# Mutating a nanobody against a bacterial glyoxalase-family protein

The surface covered by this nanobody was made mostly of β-strands, with a short loop and the edge of a helix alongside. It belonged to a bacterial glyoxalase/bleomycin resistance protein/dioxygenase. All structures and binding effects described here were computed, not measured.

Target sequence: MIDHVSIKVKDVEQAKAFYEAALAPLGYVKGIEYPGGMQLLVEGEPGDVWVAPLPEGAEAVPTHLALRAADAAAVAAFYEAALAAGGTDNGAPGPRDYHPGYYAAFVYDPEGNNIEAVIHDWSE

Starting nanobody: EVQLVESGGGLVQPGRSLTLSCAASGFTVSTYATGWYRQAPGKQRELVAAIRGRRTYYADSVKGRFTISRDNAKNSIYLQMNSLRPEDTALYYCAALNVDIFRVYWGQGTQVTVSS

Here is the predicted structure of the unmutated complex.
């Protein structure tokens, strides 16, 4: 079980705005906020997400993070919210051939991290 | 053992001032991101003010009225609350964040009630 994850970014204020908006349809709310960072969490659930600064001079390798959604409507809402918040399309909401029931959407954050919302029990 | 102990809460009339104190032990406050949060009945806990190094951050609702400060010699942080309003009524918490491991420590809270 993931306890928490930090997403290291060059532009913290841009990323805070993106993730707060994009993850809201997945049930995330803002928790701790401080100069240089922010926590996003689902109340009563583990696996909170932190936005934090990439150390000066460091290079980041673009990362893939997939987050569970409650249903297909939440996957679609994530996609629309992430695009509206400045993300770049990387896969519209829809089924995928990975296995039966896989339904997902993908958006790049402003720094190229591939963010996915997914469910595994989708049926036509 | 990391501990944060708030004090200074109470009942005050609108327009008056209070100073909240938070004494820390088990860590050095200057190396953490620290701040004040509040929770009113039926509402979610919200940021009031935070300090990290020389940078400060304030919620819009308190900007210009509240001031956060840190006293490294006393290992403490403070919240000066001026021009208090009934909507400032809440349980106020001190929090400290270890930004290297994203571990948050909370105090027990001190009640502030603003009412005539």

Numbering runs sequentially along each chain, not by an antibody scheme. The target's strands presented hydrophobic Ile32, Tyr34, Trp50 and Ala52 among polar His4, Ser6 and Glu33, and its loop carried Pro35. The starting nanobody, the first lead, met them with its three binding loops (CDR1 to CDR3) and part of its framework.

## Trp52 and Pro104

Tryptophan in place of Arg52 (CDR2), with proline in place of Val104 (CDR3), reduced predicted binding. Arginine had rested on target Tyr34 and Pro35, and valine on target Ile32 and Trp50. No reliable binding pose emerged. Proline may have distorted the backbone, but the two effects could not be separated.

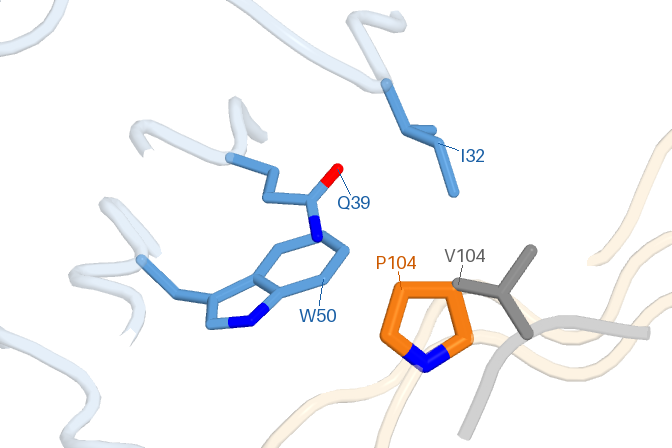
Proline (new, orange) in place of Val104 (old, gray), with target Ile32, Gln39 and Trp50 (blue). In every panel, a dashed line is a polar contact in that particular model; the discussion ignores those that don't recur across predictions.

## His33 and Ser99

With histidine in place of Ala33 (CDR1) and serine in place of Val99 (CDR3), predicted affinity decreased. Both original side chains had touched target Tyr34. That ring may prefer nonpolar neighbors, though the new complex was too uncertain to tell.

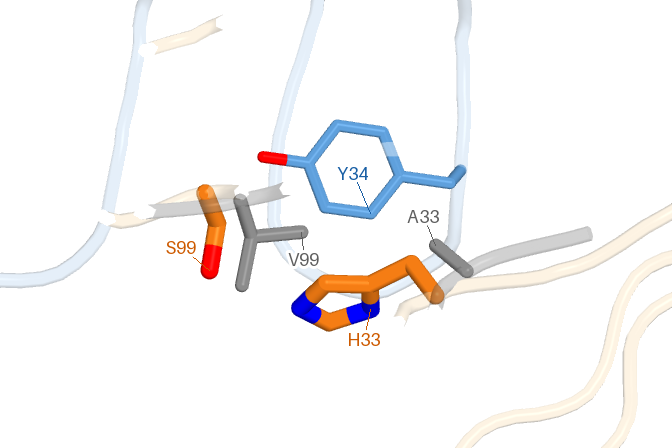
Histidine in place of Ala33 and serine in place of Val99, beside target Tyr34.

## Trp52 and Asp57

Tryptophan in place of Arg52 and aspartate in place of Tyr57, both in CDR2, greatly improved predicted binding, and this design became the current lead. Tryptophan kept arginine's contacts with target Tyr34 and Pro35 and added Gly36 and Pro53, plausibly because a broad ring fits well against proline and glycine.

Aspartate retained target Pro35, lost Glu33 and lay near the target's Glu13, a pairing of like charges that would normally repel. Neither mutation could be credited alone.

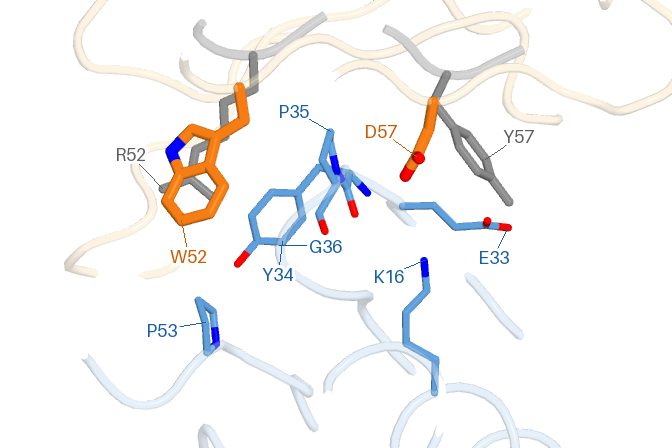
Tryptophan in place of Arg52 and aspartate in place of Tyr57, with target Glu33, Tyr34, Pro35, Gly36 and Pro53.

## Ile99 and Thr101

Isoleucine in place of Val99 and threonine in place of Ile101 lowered predicted affinity relative to the current lead. In CDR3, residue 99 still touched target Tyr34, and residue 101 kept its backbone hydrogen bond to target His4. The contacts did not explain the loss.

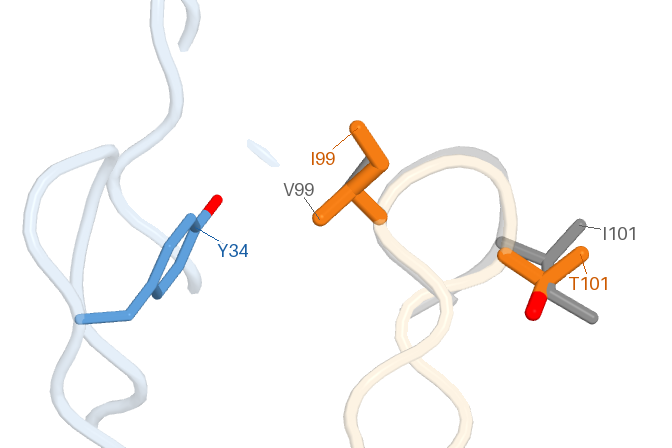
Isoleucine in place of Val99 and threonine in place of Ile101, with target Tyr34.

## Tyr57 and Asp98

Predicted affinity fell sharply with tyrosine in place of Asp57 and aspartate in place of Asn98. Asp57 had touched target Pro35, whereas Asn98 in CDR3 had no consistent partner. The nanobody could not be placed reliably, and either mutation might have been responsible.

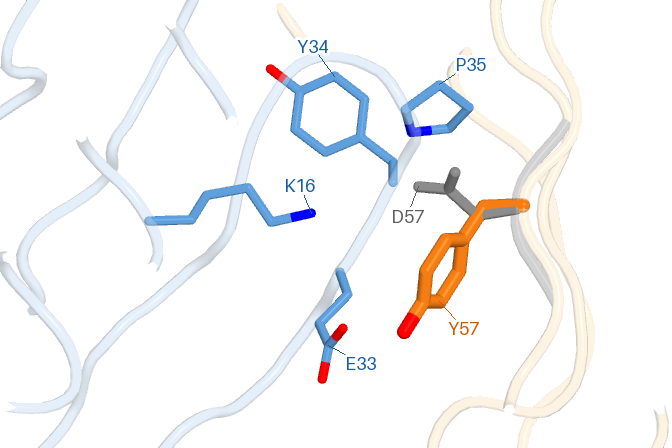
Tyrosine in place of Asp57, overlaid on the lead's pose near target Lys16, Glu33, Tyr34 and Pro35.

## Asn57

Asparagine in place of Asp57 greatly reduced predicted binding and left the pose uncertain. Asparagine is similar in size but neutral, so it might have relieved repulsion from target Glu13 while still reaching Pro35. The result instead suggested that the carboxylate mattered, for reasons the contacts did not reveal.

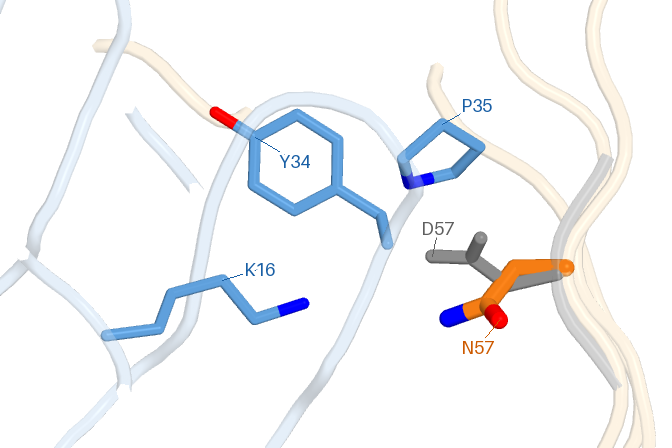
Asparagine in place of Asp57, overlaid on the lead's pose near target Lys16, Tyr34 and Pro35.

## Asn57 and Lys102

Combining asparagine in place of Asp57 with lysine in place of Phe102 caused a large decrease in predicted affinity, with no dependable pose. CDR3 lost a ring that had covered target His4, Ser6, Trp50 and Ala52. Because asparagine alone had been so costly, lysine's share was unclear.

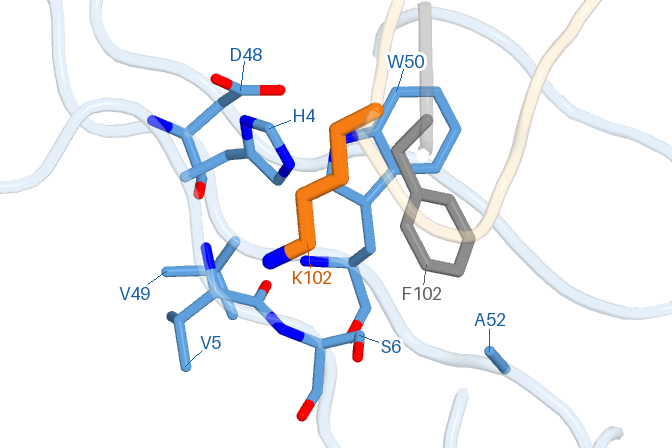
Lysine in place of Phe102, overlaid on the lead's pose near target His4, Ser6, Trp50 and Ala52.

## Ile56 and Ser97

With isoleucine in place of Thr56 (CDR2) and serine in place of Leu97 (CDR3), predicted binding was much reduced. Threonine had only grazed target Pro35, while leucine had lain against target Tyr34 and Trp50. A small hydroxyl side chain would probably cover those rings poorly, but serine was not tested alone and the pose was unresolved.

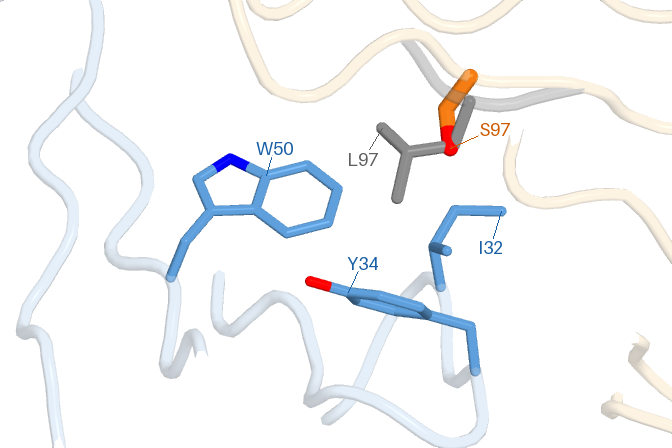
Serine in place of Leu97, overlaid on the lead's pose near target Ile32, Tyr34 and Trp50.

## Glu95 and Trp97

Glutamate in place of Ala95 and tryptophan in place of Leu97 strongly decreased predicted affinity. In CDR3, alanine had brushed target Ile32, and leucine had met target Tyr34 and Trp50. Burying a charge or crowding the rings could account for this, though no trustworthy pose was available to check.

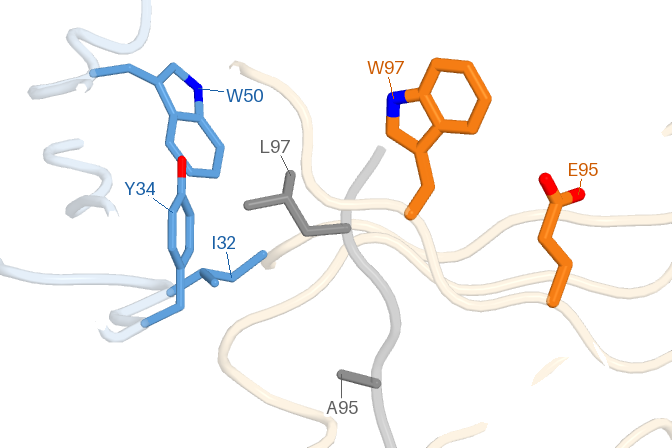
Glutamate in place of Ala95 and tryptophan in place of Leu97, with target Ile32, Tyr34 and Trp50.

## Lys50

Lysine in place of the nanobody's Ala50 was enough to reduce predicted binding greatly. This CDR2 methyl group had sat against target Tyr34, probably leaving little room for a long, charged side chain. The mutant found no clear placement.

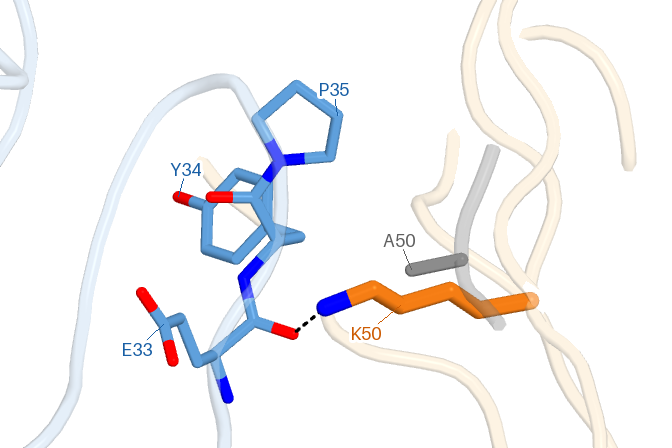
Lysine in place of Ala50, with target Glu33, Tyr34 and Pro35.

## Val97

With valine in place of Leu97, predicted affinity increased, making this design the current lead, with Trp52 and Asp57 retained. Residue 97 kept its contact with target Trp50 and traded Tyr34 for Ile32. The shorter, β-branched side chain may have fitted this hydrophobic patch more comfortably.

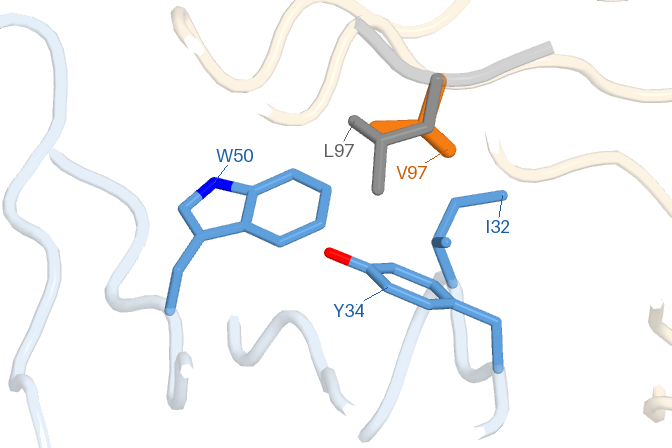
Valine in place of Leu97, with target Ile32, Tyr34 and Trp50.

## Thr52 and Leu97

Threonine in place of Trp52 and leucine in place of Val97 left predicted affinity far below that of the current lead, and the pose was uncertain. Leucine reversed the preceding gain. Threonine was probably also too small to span target Tyr34, Pro35, Gly36 and Pro53 as tryptophan had.

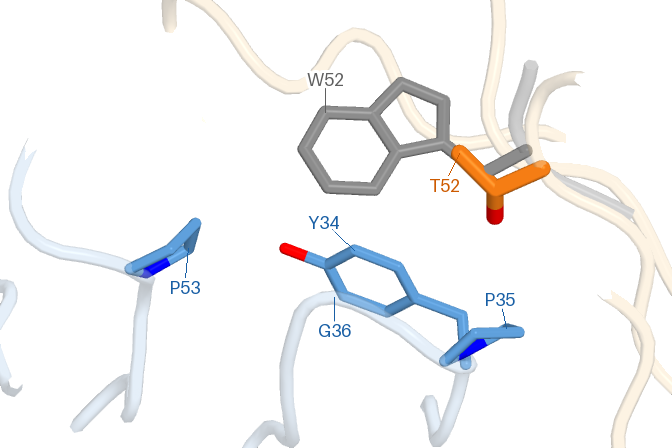
Threonine in place of Trp52, with target Tyr34, Pro35, Gly36 and Pro53.

## Val33

Valine in place of Ala33 reduced predicted binding. This CDR1 residue still touched target Tyr34, but the nanobody's Trp52 lost target Pro35, and its Asp57 now lay near target Glu33 instead of Glu13. The extra bulk seemed to have shifted the neighboring CDR2.

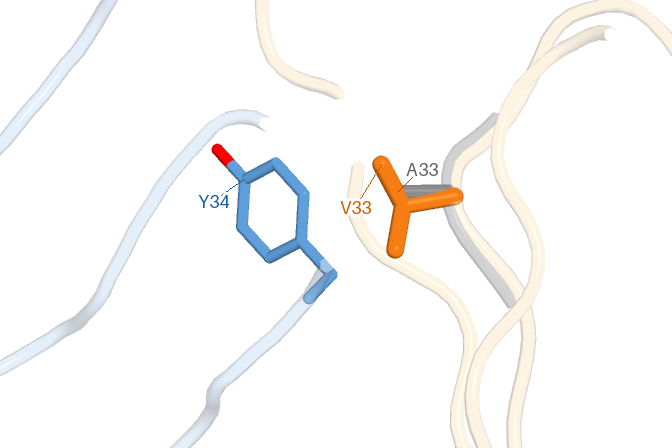
Valine in place of Ala33, beside target Tyr34.

## Ser102

Serine in place of Phe102 brought a steep decrease in predicted affinity. Serine hydrogen-bonded to target Ser6 and still touched Trp50, but the ring's packing against target His4, Ser6 and Ala52 was gone. The new bond apparently could not replace broad aromatic coverage.

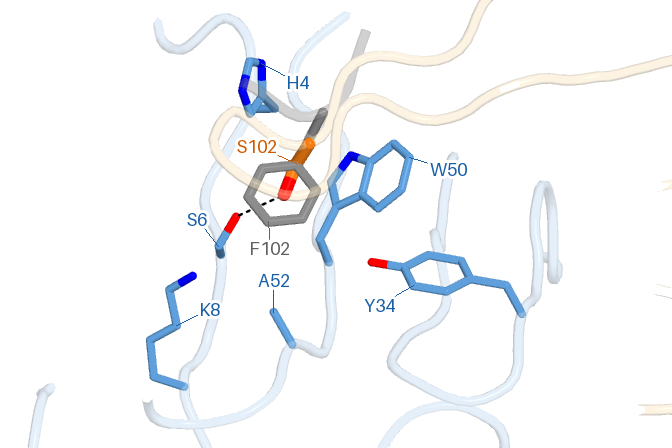
Serine in place of Phe102, with target His4, Ser6, Trp50 and Ala52.

## Arg101 and Thr102

With arginine in place of Ile101 and threonine in place of Phe102, predicted binding was greatly reduced and no reliable complex emerged. Ile101 had bonded to target His4 through its backbone, which arginine could in principle also do. Loss of the ring was a likely cause, given the serine result, though arginine may have contributed.

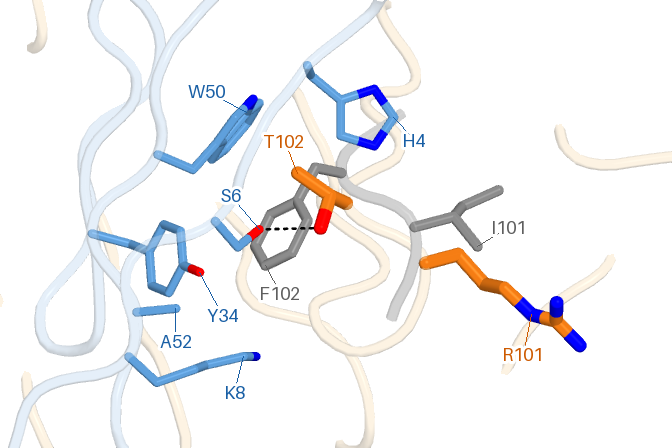
Arginine in place of Ile101 and threonine in place of Phe102, with target His4, Ser6, Trp50 and Ala52.

## Tyr57 and Leu97

Tyrosine in place of Asp57 and leucine in place of Val97 sharply lowered predicted affinity. Both regained their starting contacts, tyrosine with target Glu33 and Pro35 and leucine with target Tyr34 and Trp50, while the nanobody's Val104 lost target Trp50. Only Trp52 now differed from the start, so it could not sustain the lead's advantage alone.

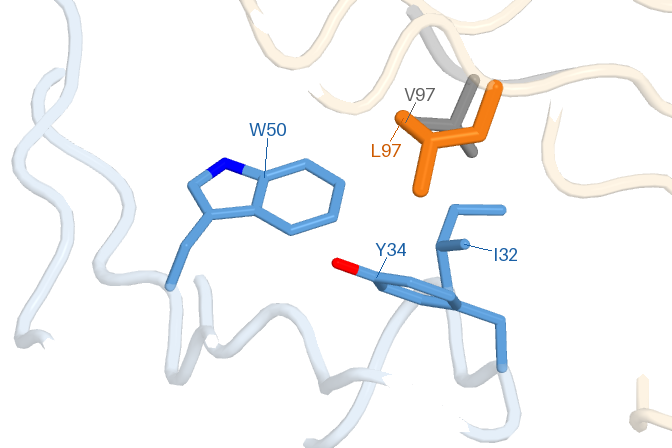
Leucine in place of Val97, with target Ile32, Tyr34 and Trp50.

## Tyr55 and Trp104

A design with tyrosine in place of Arg55 (CDR2) and tryptophan in place of Val104 (CDR3) had much reduced predicted binding. Arginine had leaned on target Pro35, and valine on target Ile32 and Trp50. Tryptophan may have been too bulky, but the paired mutations and doubtful pose left the cause open.

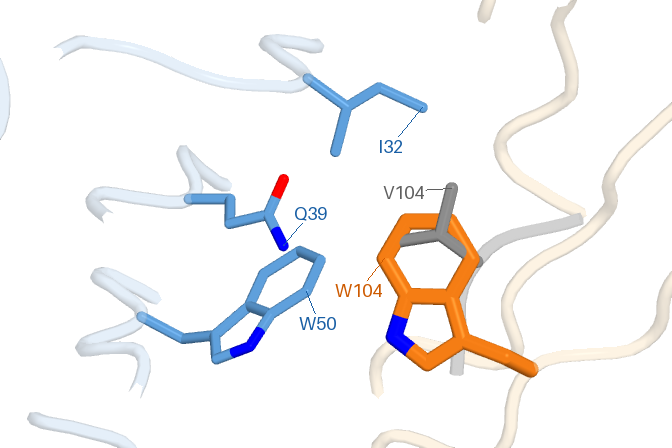
Tryptophan in place of Val104, with target Ile32, Gln39 and Trp50.

## Trp52, Asp57 and Val97 together

The best design carried tryptophan in place of Arg52, aspartate in place of Tyr57 and valine in place of Leu97. Its predicted binding was greatly improved over the start, and its interface was modelled with moderate confidence.

Final nanobody: EVQLVESGGGLVQPGRSLTLSCAASGFTVSTYATGWYRQAPGKQRELVAAIWGRRTDYADSVKGRFTISRDNAKNSIYLQMNSLRPEDTALYYCAAVNVDIFRVYWGQGTQVTVSS

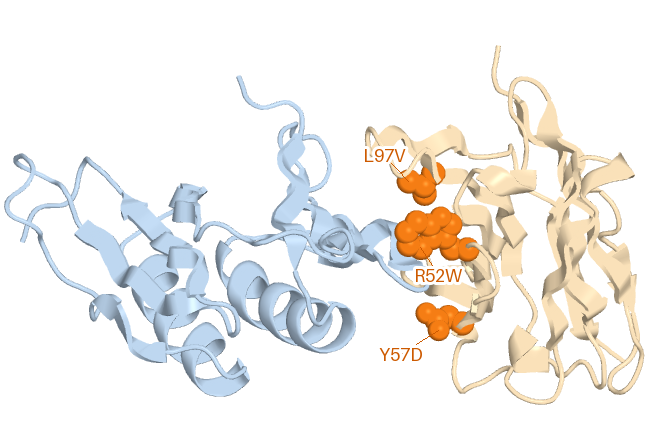
The final complex, with the target pale blue, the nanobody pale orange and the mutated side chains as orange spheres.

The predictions favored two aromatic anchors on the nanobody: Trp52 across target Tyr34, Pro35, Gly36 and Pro53, and Phe102 over target His4, Ser6, Trp50 and Ala52. Compact nonpolar side chains accompanied them, with Ala33, Ala50 and Val99 against target Tyr34, and Val97 and Val104 against target Ile32 and Trp50, although positions 99 and 104 were changed only in paired mutations. Aspartate was preferred at nanobody position 57 despite its acidic neighbor.

The final design also kept framework Tyr37 and Trp106 on target Ile32, and Arg55 on target Pro35. Hydrogen bonds linked Tyr37 to the backbone of target Glu33, and the Ile101 backbone to target His4.

For a binder at this site, the predictions argued against adding bulk at position 33, placing a long charged side chain at 50, neutralizing Asp57, or trading the ring at 102 for a small polar group.